The target is a DUF4262 domain-containing protein from Bradyrhizobium. The site considered here consists of a β-strand and the helices and loops around it.

Target sequence: MQDQFKWPPAESEVDEKILDDVRTHGCHIVQVLSNGSEPEYAFSVGLYLNFAQAELAIFGLDRRDAANVINEVRARAATGHIYSDGDVCDDLLVDRRLCFARVPGSAYRPYFGTALWFYGITRRPFPILEMVWADLDGRFPWESGYDVRLKKYQPVLRSLS

Starting minibinder, 75 residues: MSLRLTRLAIDYSEDDDPDEAEEAIRELAEKFGLEAKPRKDGLYIEGQTDRLEEVIAYAKKRGLNVVIHIFFVEE

In silico complex, binder last:
């Protein structure tokens, strides 16, 4: 059982600024843009430490929208509103609802290296939730009738083994 | 909004050829007036630009995975 957090040593100016974001503003946001073979995504670092909110990931959105949604959840967590696996909400994106879905441990290393770095020195386990957005008819990727053209923008990480 | 891009780090994935990726990073830095900086395991670009979408388009054309760090700023 973890009983305290230890801040990782910074090895670059970027590391120092990430740690400063987490200390000063409650989290840091990483955006990963791919070469077209994988969808782009954003994820948080520090939400779990500061607010007990699982770290967040979101795929396939415009970079500013992804950052804005993550920051809105941070703001809600700062006032005590915590999202959990299976939660659905319709007030974080325009015209789309989201489902918060637990990210399996097998997806941590391929997708969330900065978060692994942040929590790794203390060996602190931390949860991640993927914010899975619905299609325009309100269907999630696992539901019948989902717009399959959107699957290339948004993996559902909980479906990985 | 209190979030804005104040710095970017452009990096490559483990799947990229390191020599080609370093060349692309140096070309990007020169083209957009950004600084290529060494780090433990390669090069990254640091700086601010009003041409961010052009930088991203160029990096994608070169086959790079782009990582952008978004920092909070004071209003």
């Amino acid at each position: 059982m973890q009983d305290q957090f230890k801040w990782p040593p910074a090895e670059s100016e970027v590391d120092e600024k990430i740690l400063d974001d987490v200390r000063t503003h409650g989290c840091h946001i990483v955006q990963v843009l791919s070469n077209g073979s994988e969808p782009e995504y954003a994820f948080s670092v520090g939400l779990y430490l500061n607010f007990a909110q699982a770290e967040l990931a979101i795929f396939g959105l415009d970079r500013r929208d992804a950052a804005n949604v993550i920051n809105e959840v941070r703001a809600r967590a700062a006032t005590g509103h915590i999202y959990s696996d299976g939660d659905v909400c319709d007030d974080l994106l325009v015209d789309r609802r989201l489902c918060f879905a637990r990210v399996p441990g097998s997806a941590y290393r391929p997708y969330f290296g900065t978060a692994l770095w942040f929590y790794g020195i203390t060996r602190r386990p931390f949860p991640i939730l993927e914010m899975v957005w619905a299609d325009l008819d309100g269907r999630f990727p696992w539901e019948s009738g989902y717009d399959v053209r959107l699957k290339k923008y948004q993996p559902v990480l909980r479906s990985l083994s | 909004m209190s979030l804005r891009l104040t710095r970017l780090a452009i990096d490559y994935s483990e799947d990229d050829d390191p020599d080609e990726a370093e060349e692309a990073i140096r070309e990007l830095a020169e083209k957009f007036g950004l600084e290529a900086k060494p780090r433990k395991d390669g090069l990254y670009i640091e700086g601010q630009t009003d041409r961010l979408e052009e930088v991203i388009a160029y990096a994608k054309k070169r086959g790079l995975n782009v990582v952008i760090h978004i920092f909070f700023v004071e209003e």

The target's strand runs from H28 to V32 and leads into a loop at L33. Nearby target helices supply both nonpolar residues (V14, I18, A67) and charged ones (K17, D21, R63).

Each variant is made from the best design so far, called the parent sequence, and every edit is to the binder. All structures and effects on binding are computed estimates that have not been tested by experiment.

## Variant 1: T6->G/I70->K/F71->Y

This variant is predicted to behave as a compromised binder. Neither it nor the starting design settles convincingly on the target, so contacts cannot explain the difference. Glycine generally destabilizes a strand, and lysine puts a charge in place of a nonpolar side chain, but the three edits cannot be separated. The starting design remains the parent sequence.

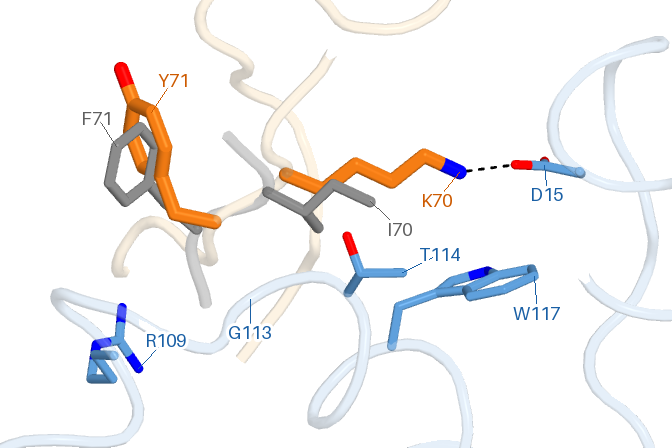
I70->K/F71->Y near target D15, R109, G113, T114 and W117, with the old binder laid onto the new pose, old side chains in gray, new ones in orange and target residues in blue. In every panel, a dashed line is a polar contact in that particular model; the description keeps to bonds found in a majority of the models.

## Variant 2: H69->R

The H69->R edit compromises predicted affinity for the target and is discarded. It replaces a compact ring on the binder's third strand with a long, positively charged side chain. With no reliable placement for either design, the structural cause is unknown.

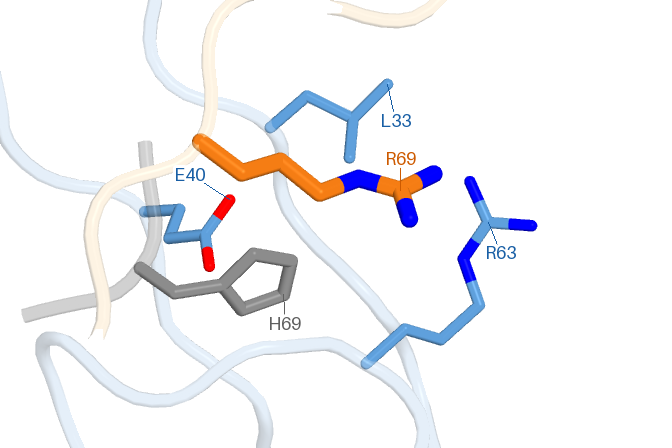
H69->R near target L33, E40 and R63, with the old binder superimposed on the new pose.

## Variant 3: R7->T/Y44->R

In terms of modeled binding, R7->T/Y44->R is an improvement over the parent sequence. The binder now takes up a well-defined position, with T7 on its first strand resting against target V14. Binder R44, in a loop, makes no lasting contact. Threonine suits a strand, and removing arginine may ease repulsion near target K17, although either edit could be responsible. Both are carried forward.

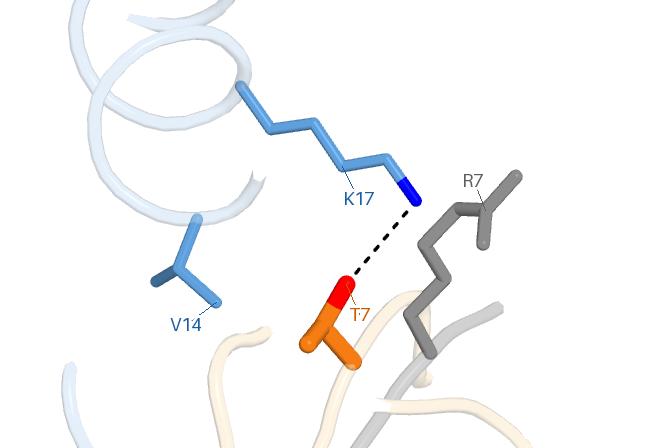
R7->T with target V14 and K17.

## Variant 4: R4->F/D11->S/D41->K

In this binder, R4->F/D11->S/D41->K boosts predicted binding. Positions 4 and 11 lie on the first strand and 41 in a loop, and none engages the target consistently before or after. Elsewhere, binder I68 comes to lie against target R63, while binder L3 and T7 leave target A67 and V14, respectively. The benefit may come from a shift in how the binder sits, but the contacts offer no direct explanation. All three edits are kept.

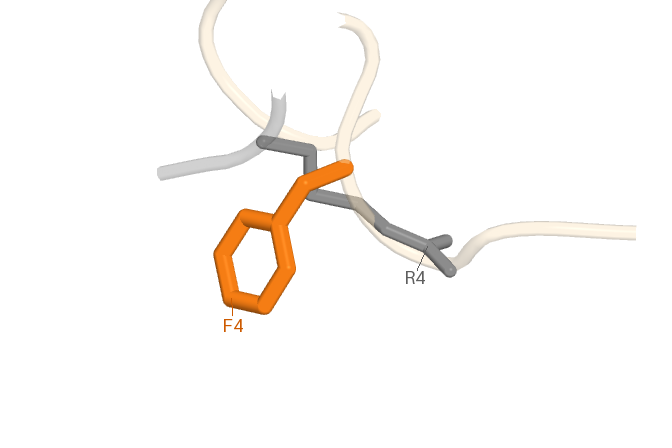
R4->F, with no target residue near enough to show.

## Variant 5: E46->N/V66->L

This variant behaves in the model as a severely compromised binder and is dropped. In the parent sequence, E46 on the second strand lies against target V14. V66 on the third strand touches target L33 and shares a backbone hydrogen bond with it. After the edits, the binder has no dependable placement. Leucine favors strands less than valine and may disturb the backbone pairing, though the shorter, uncharged N46 could also be the cause.

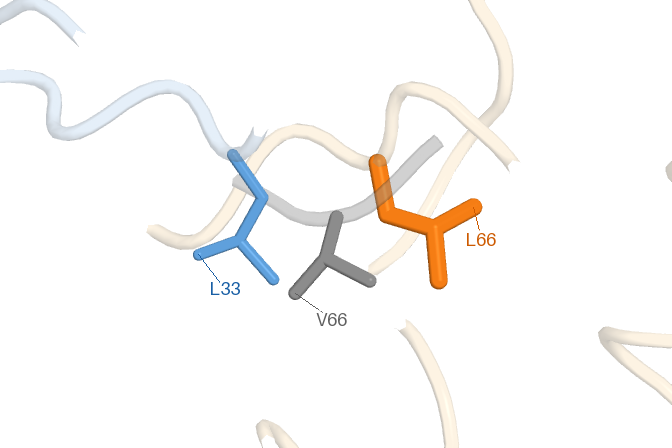
V66->L beside target L33.

## Variant 6: V67->W

The V67->W edit lowers computed affinity for the target and is not kept. On the third strand, V67 only grazes target V30, Q31 and V32, whereas tryptophan presses against target V32. Closer contact need not mean a better fit, and the bulky ring may be awkward beside the paired strands.

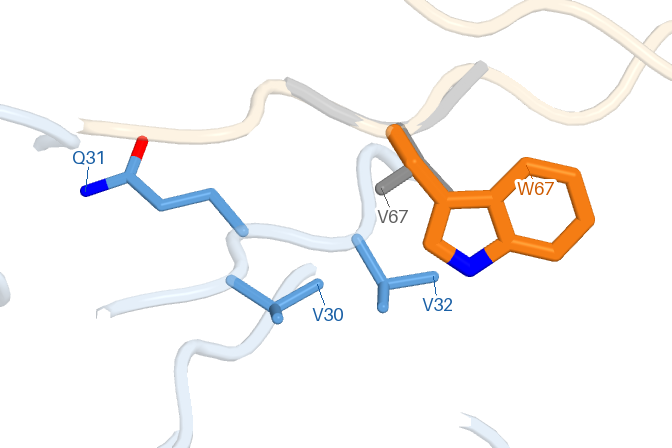
V67->W with target V30, Q31 and V32.

## Variant 7: I10->V/E35->T/F71->Y

For predicted binding, this combination is a step backward from the parent sequence, which is retained. Strand position 10 and loop position 35 form no stable target contacts in either design. Binder F71 nestles among target K17, I18, D21 and H28, and tyrosine keeps all of these but I18. Binder F72 gains a hydrogen bond from its backbone to target H25, while binder I68 loses target R63. The added hydroxyl may draw the ring away from a nonpolar partner, but its effect is not isolated.

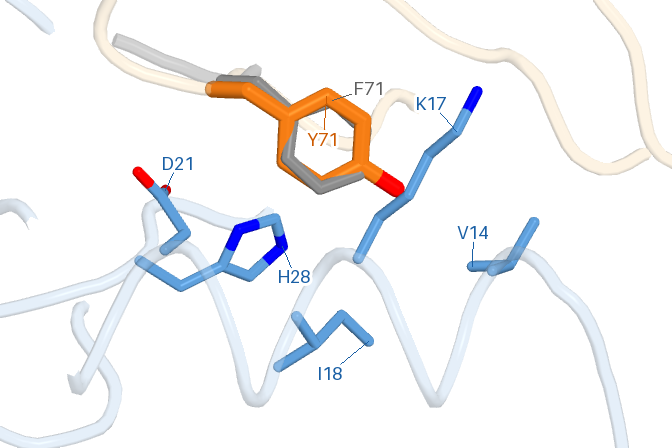
F71->Y among target V14, K17, I18, D21 and H28.

## Variant 8: E74->N

In this binder, E74->N does not appreciably alter modeled binding. Near the binder's C-terminus, glutamate brushes target H25, and asparagine brushes target T24 and H25. Such glancing contact suggests that the charge matters little here. E74 stays.

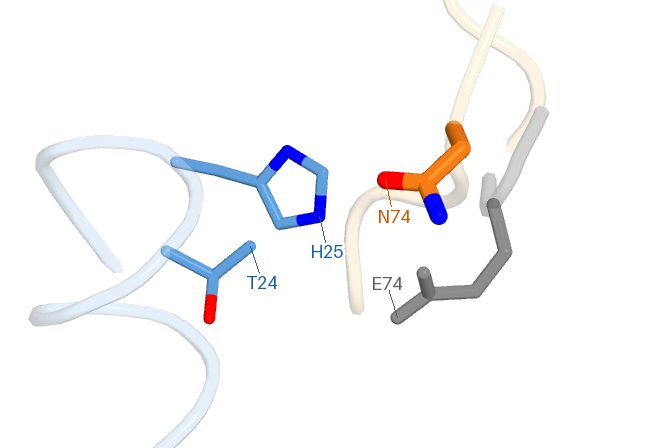
E74->N near target T24 and H25.

## Variant 9: I68->Q

Variant I68->Q is predicted to be roughly equivalent to the parent sequence. On the third strand, both residues hydrogen-bond to target Q31, backbone to backbone. Isoleucine lies against target L33 and R63, while glutamine exchanges that packing for a hydrogen bond to R63. Binder R39 and K40 also reach target E11, and binder K60 meets target S34. These gains plausibly offset the lost packing. I68 is retained.

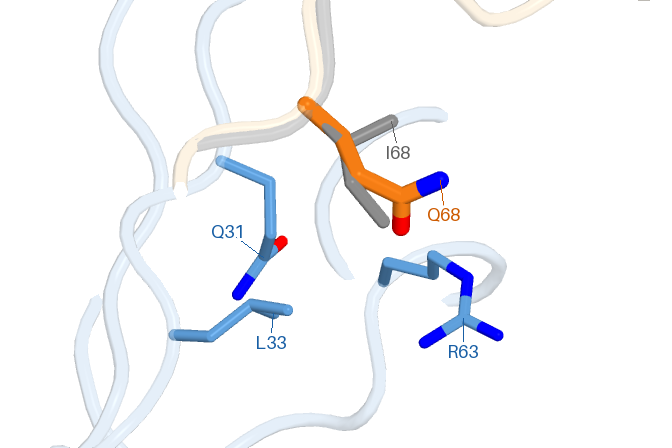
I68->Q with target Q31, L33 and R63.

## Variant 10: Q48->E

The Q48->E edit boosts predicted affinity for the target. Glutamine in this binder loop has no persistent partner, but glutamate forms a salt bridge with target K17. Because the two side chains are almost the same size, the new charge pairing is the likely source of the gain. E48 joins the parent sequence.

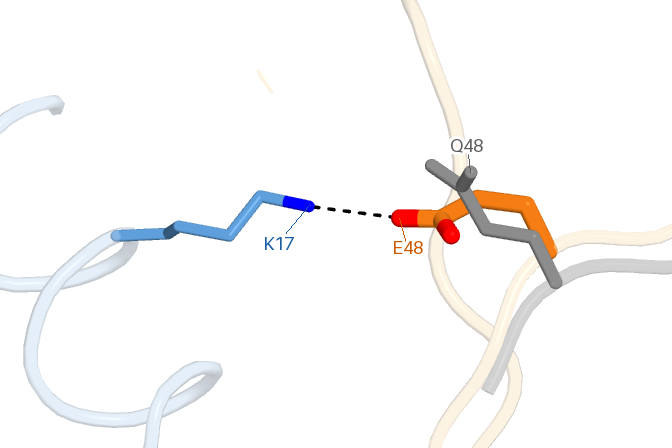
Q48->E beside target K17.

## Variant 11: F4->Y/E74->Q

In terms of computed binding, F4->Y/E74->Q is neither a clear gain nor a clear loss. In the current parent sequence, F4 rests on target A67. Tyrosine preserves that contact and adds hydrogen bonds to target N68 and the backbone of target A67. Binder position 74 lies against target H25 as either residue. The new bonds may merely repay the cost of taking the hydroxyl out of water. Neither edit is kept.

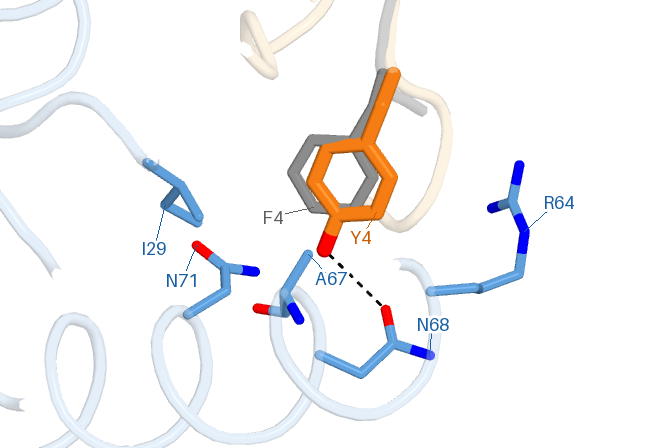
F4->Y with target I29, R64, A67, N68 and N71.

## Variant 12: E53->Y/V66->F

In this binder, E53->Y/V66->F sharply reduces predicted binding, and both edits are discarded. E53, on the binder's second helix, forms a salt bridge with target R63 that tyrosine cannot make. Phenylalanine puts a large ring where V66 fits against target L33. The variant no longer docks in a defined way. Both replacements of V66 so far accompany this result, which suggests a need for valine, but each comes with another interface edit.

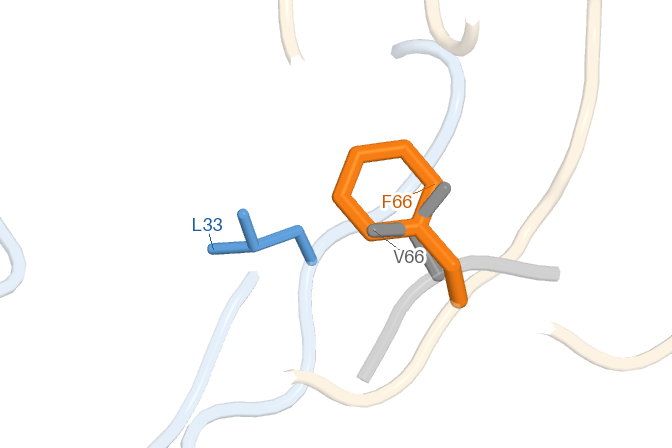
V66->F beside target L33.

## Variant 13: I68->T

Variant I68->T is modeled as a greatly compromised binder and is set aside. Threonine keeps the backbone bond to target Q31 and the contact with target R63, and binder V67 now leans on target V32. However, position 68 no longer reaches target L33. Glutamine gives up that contact too without penalty, so this loss alone is not the explanation. Threonine is probably too short to compensate as glutamine does, by hydrogen-bonding to target R63.

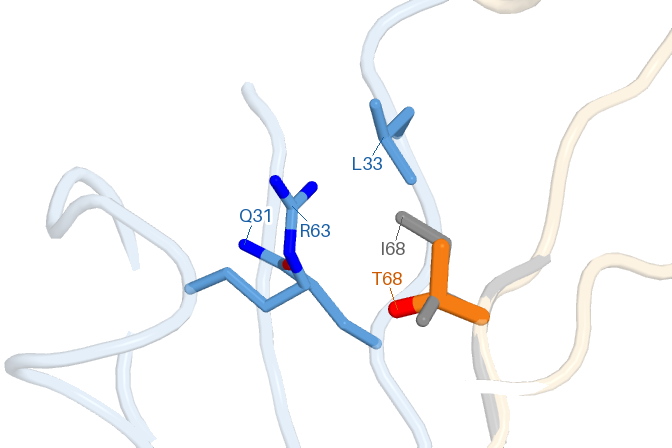
I68->T with target Q31, L33 and R63.

## Variant 14: A9->V

The A9->V edit raises expected affinity for the target and is carried forward. Neither residue at this first-strand position holds a target contact, so the interface does not explain the gain. Valine favors β-structure and may steady the binder's own sheet.

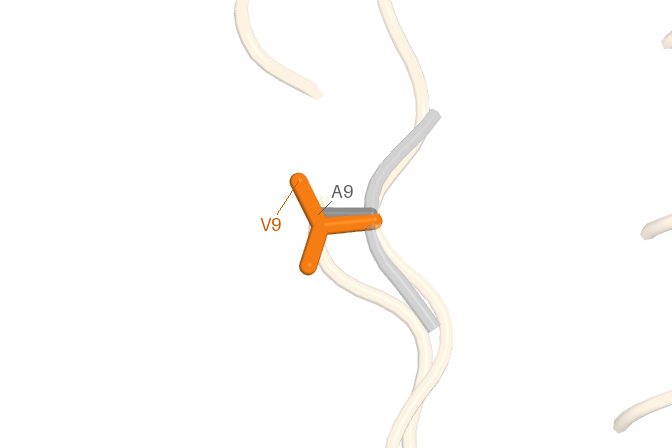
A9->V, with no target residue close enough to draw.

## Variant 15: I56->W

For modeled binding, I56->W is about level with the parent sequence. From the second helix, isoleucine touches target L33. Tryptophan does too, and also lies against target S34 and hydrogen-bonds to its backbone. Binder K40 gains target E11, and binder K60 moves from target L33 to N35. Meanwhile, the salt bridges from binder E48 and E53 to target K17 and R63 disappear. Gains and losses appear to cancel, and I56 stays.

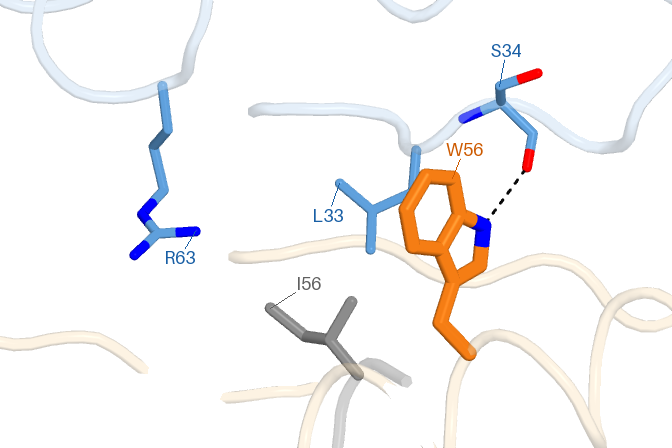
I56->W with target L33, S34 and R63.

## Variant 16: I10->V

In this binder, I10->V leaves predicted binding essentially unchanged and is not adopted. Neither side chain engages the target from the first strand, although binder K60 loses touch with target L33. This suggests that the setback in variant 7 comes from E35->T or F71->Y, with the caveat that the parent sequence has since changed.

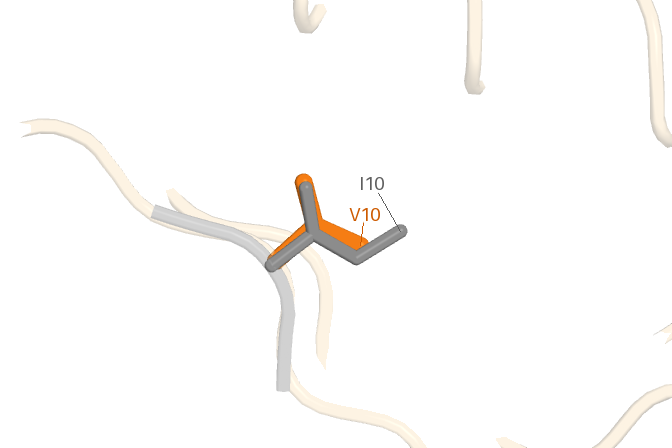
I10->V, with no target residue within drawing range.

## The resulting design

Variant 14 is the best design overall. It carries R4->F/R7->T/A9->V/D11->S/D41->K/Y44->R/Q48->E, has a confidently modeled interface, and is predicted to bind far better than the starting design.

Final sequence: MSLFLTTLVISYSEDDDPDEAEEAIRELAEKFGLEAKPRKKGLRIEGETDRLEEVIAYAKKRGLNVVIHIFFVEE

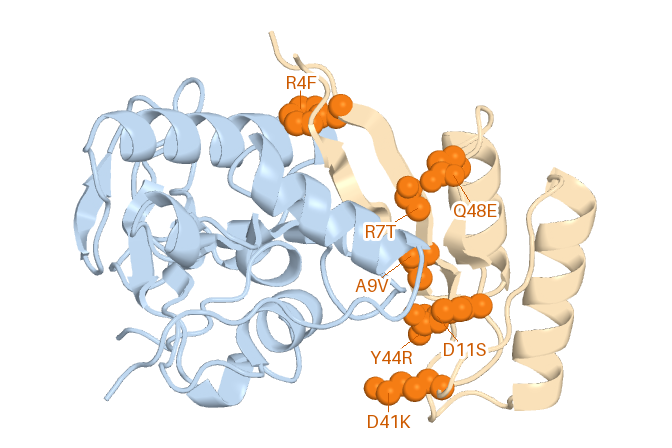
The final complex, with the target in pale blue, the binder in pale orange and side chains that differ from the start as orange spheres.

## What the target wants from a binder

The predictions favor a binder strand that pairs with the target's strand. The backbones of binder V66, I68 and I70 bond to those of target L33, Q31 and I29, respectively, while their branched nonpolar side chains cover target L33, R63, I29 and A67. Rings complete this surface. Binder H69 meets target V14, I18, H28 and V30, binder F71 sits among target K17, I18, D21 and H28, and binder F72 lies against target H25, C27, I29, N71 and R74.

Around this strand, the models favor acidic side chains at binder positions 48 and 53, opposite target K17 and R63. Small hydroxyl-bearing residues, binder S2 and T7, hydrogen-bond to target N71 and K17. Further packing comes from binder F4 on target A67, binder E46 on target V14, and binder I56 and K60 on target L33. Valine is preferred to alanine at binder position 9, despite making no steady contact.

The predictions argue against tryptophan at binder position 67 and threonine at 68. Less certainly, they disfavor larger residues at 66, arginine at 69, lysine at 70 and tyrosine at 71, since these appear only alongside other edits or in poorly defined complexes. Extra hydrogen bonds at the rim bring no predicted gain in these variants, so the models favor preserving the strand pairing, its nonpolar packing and the flanking salt bridges.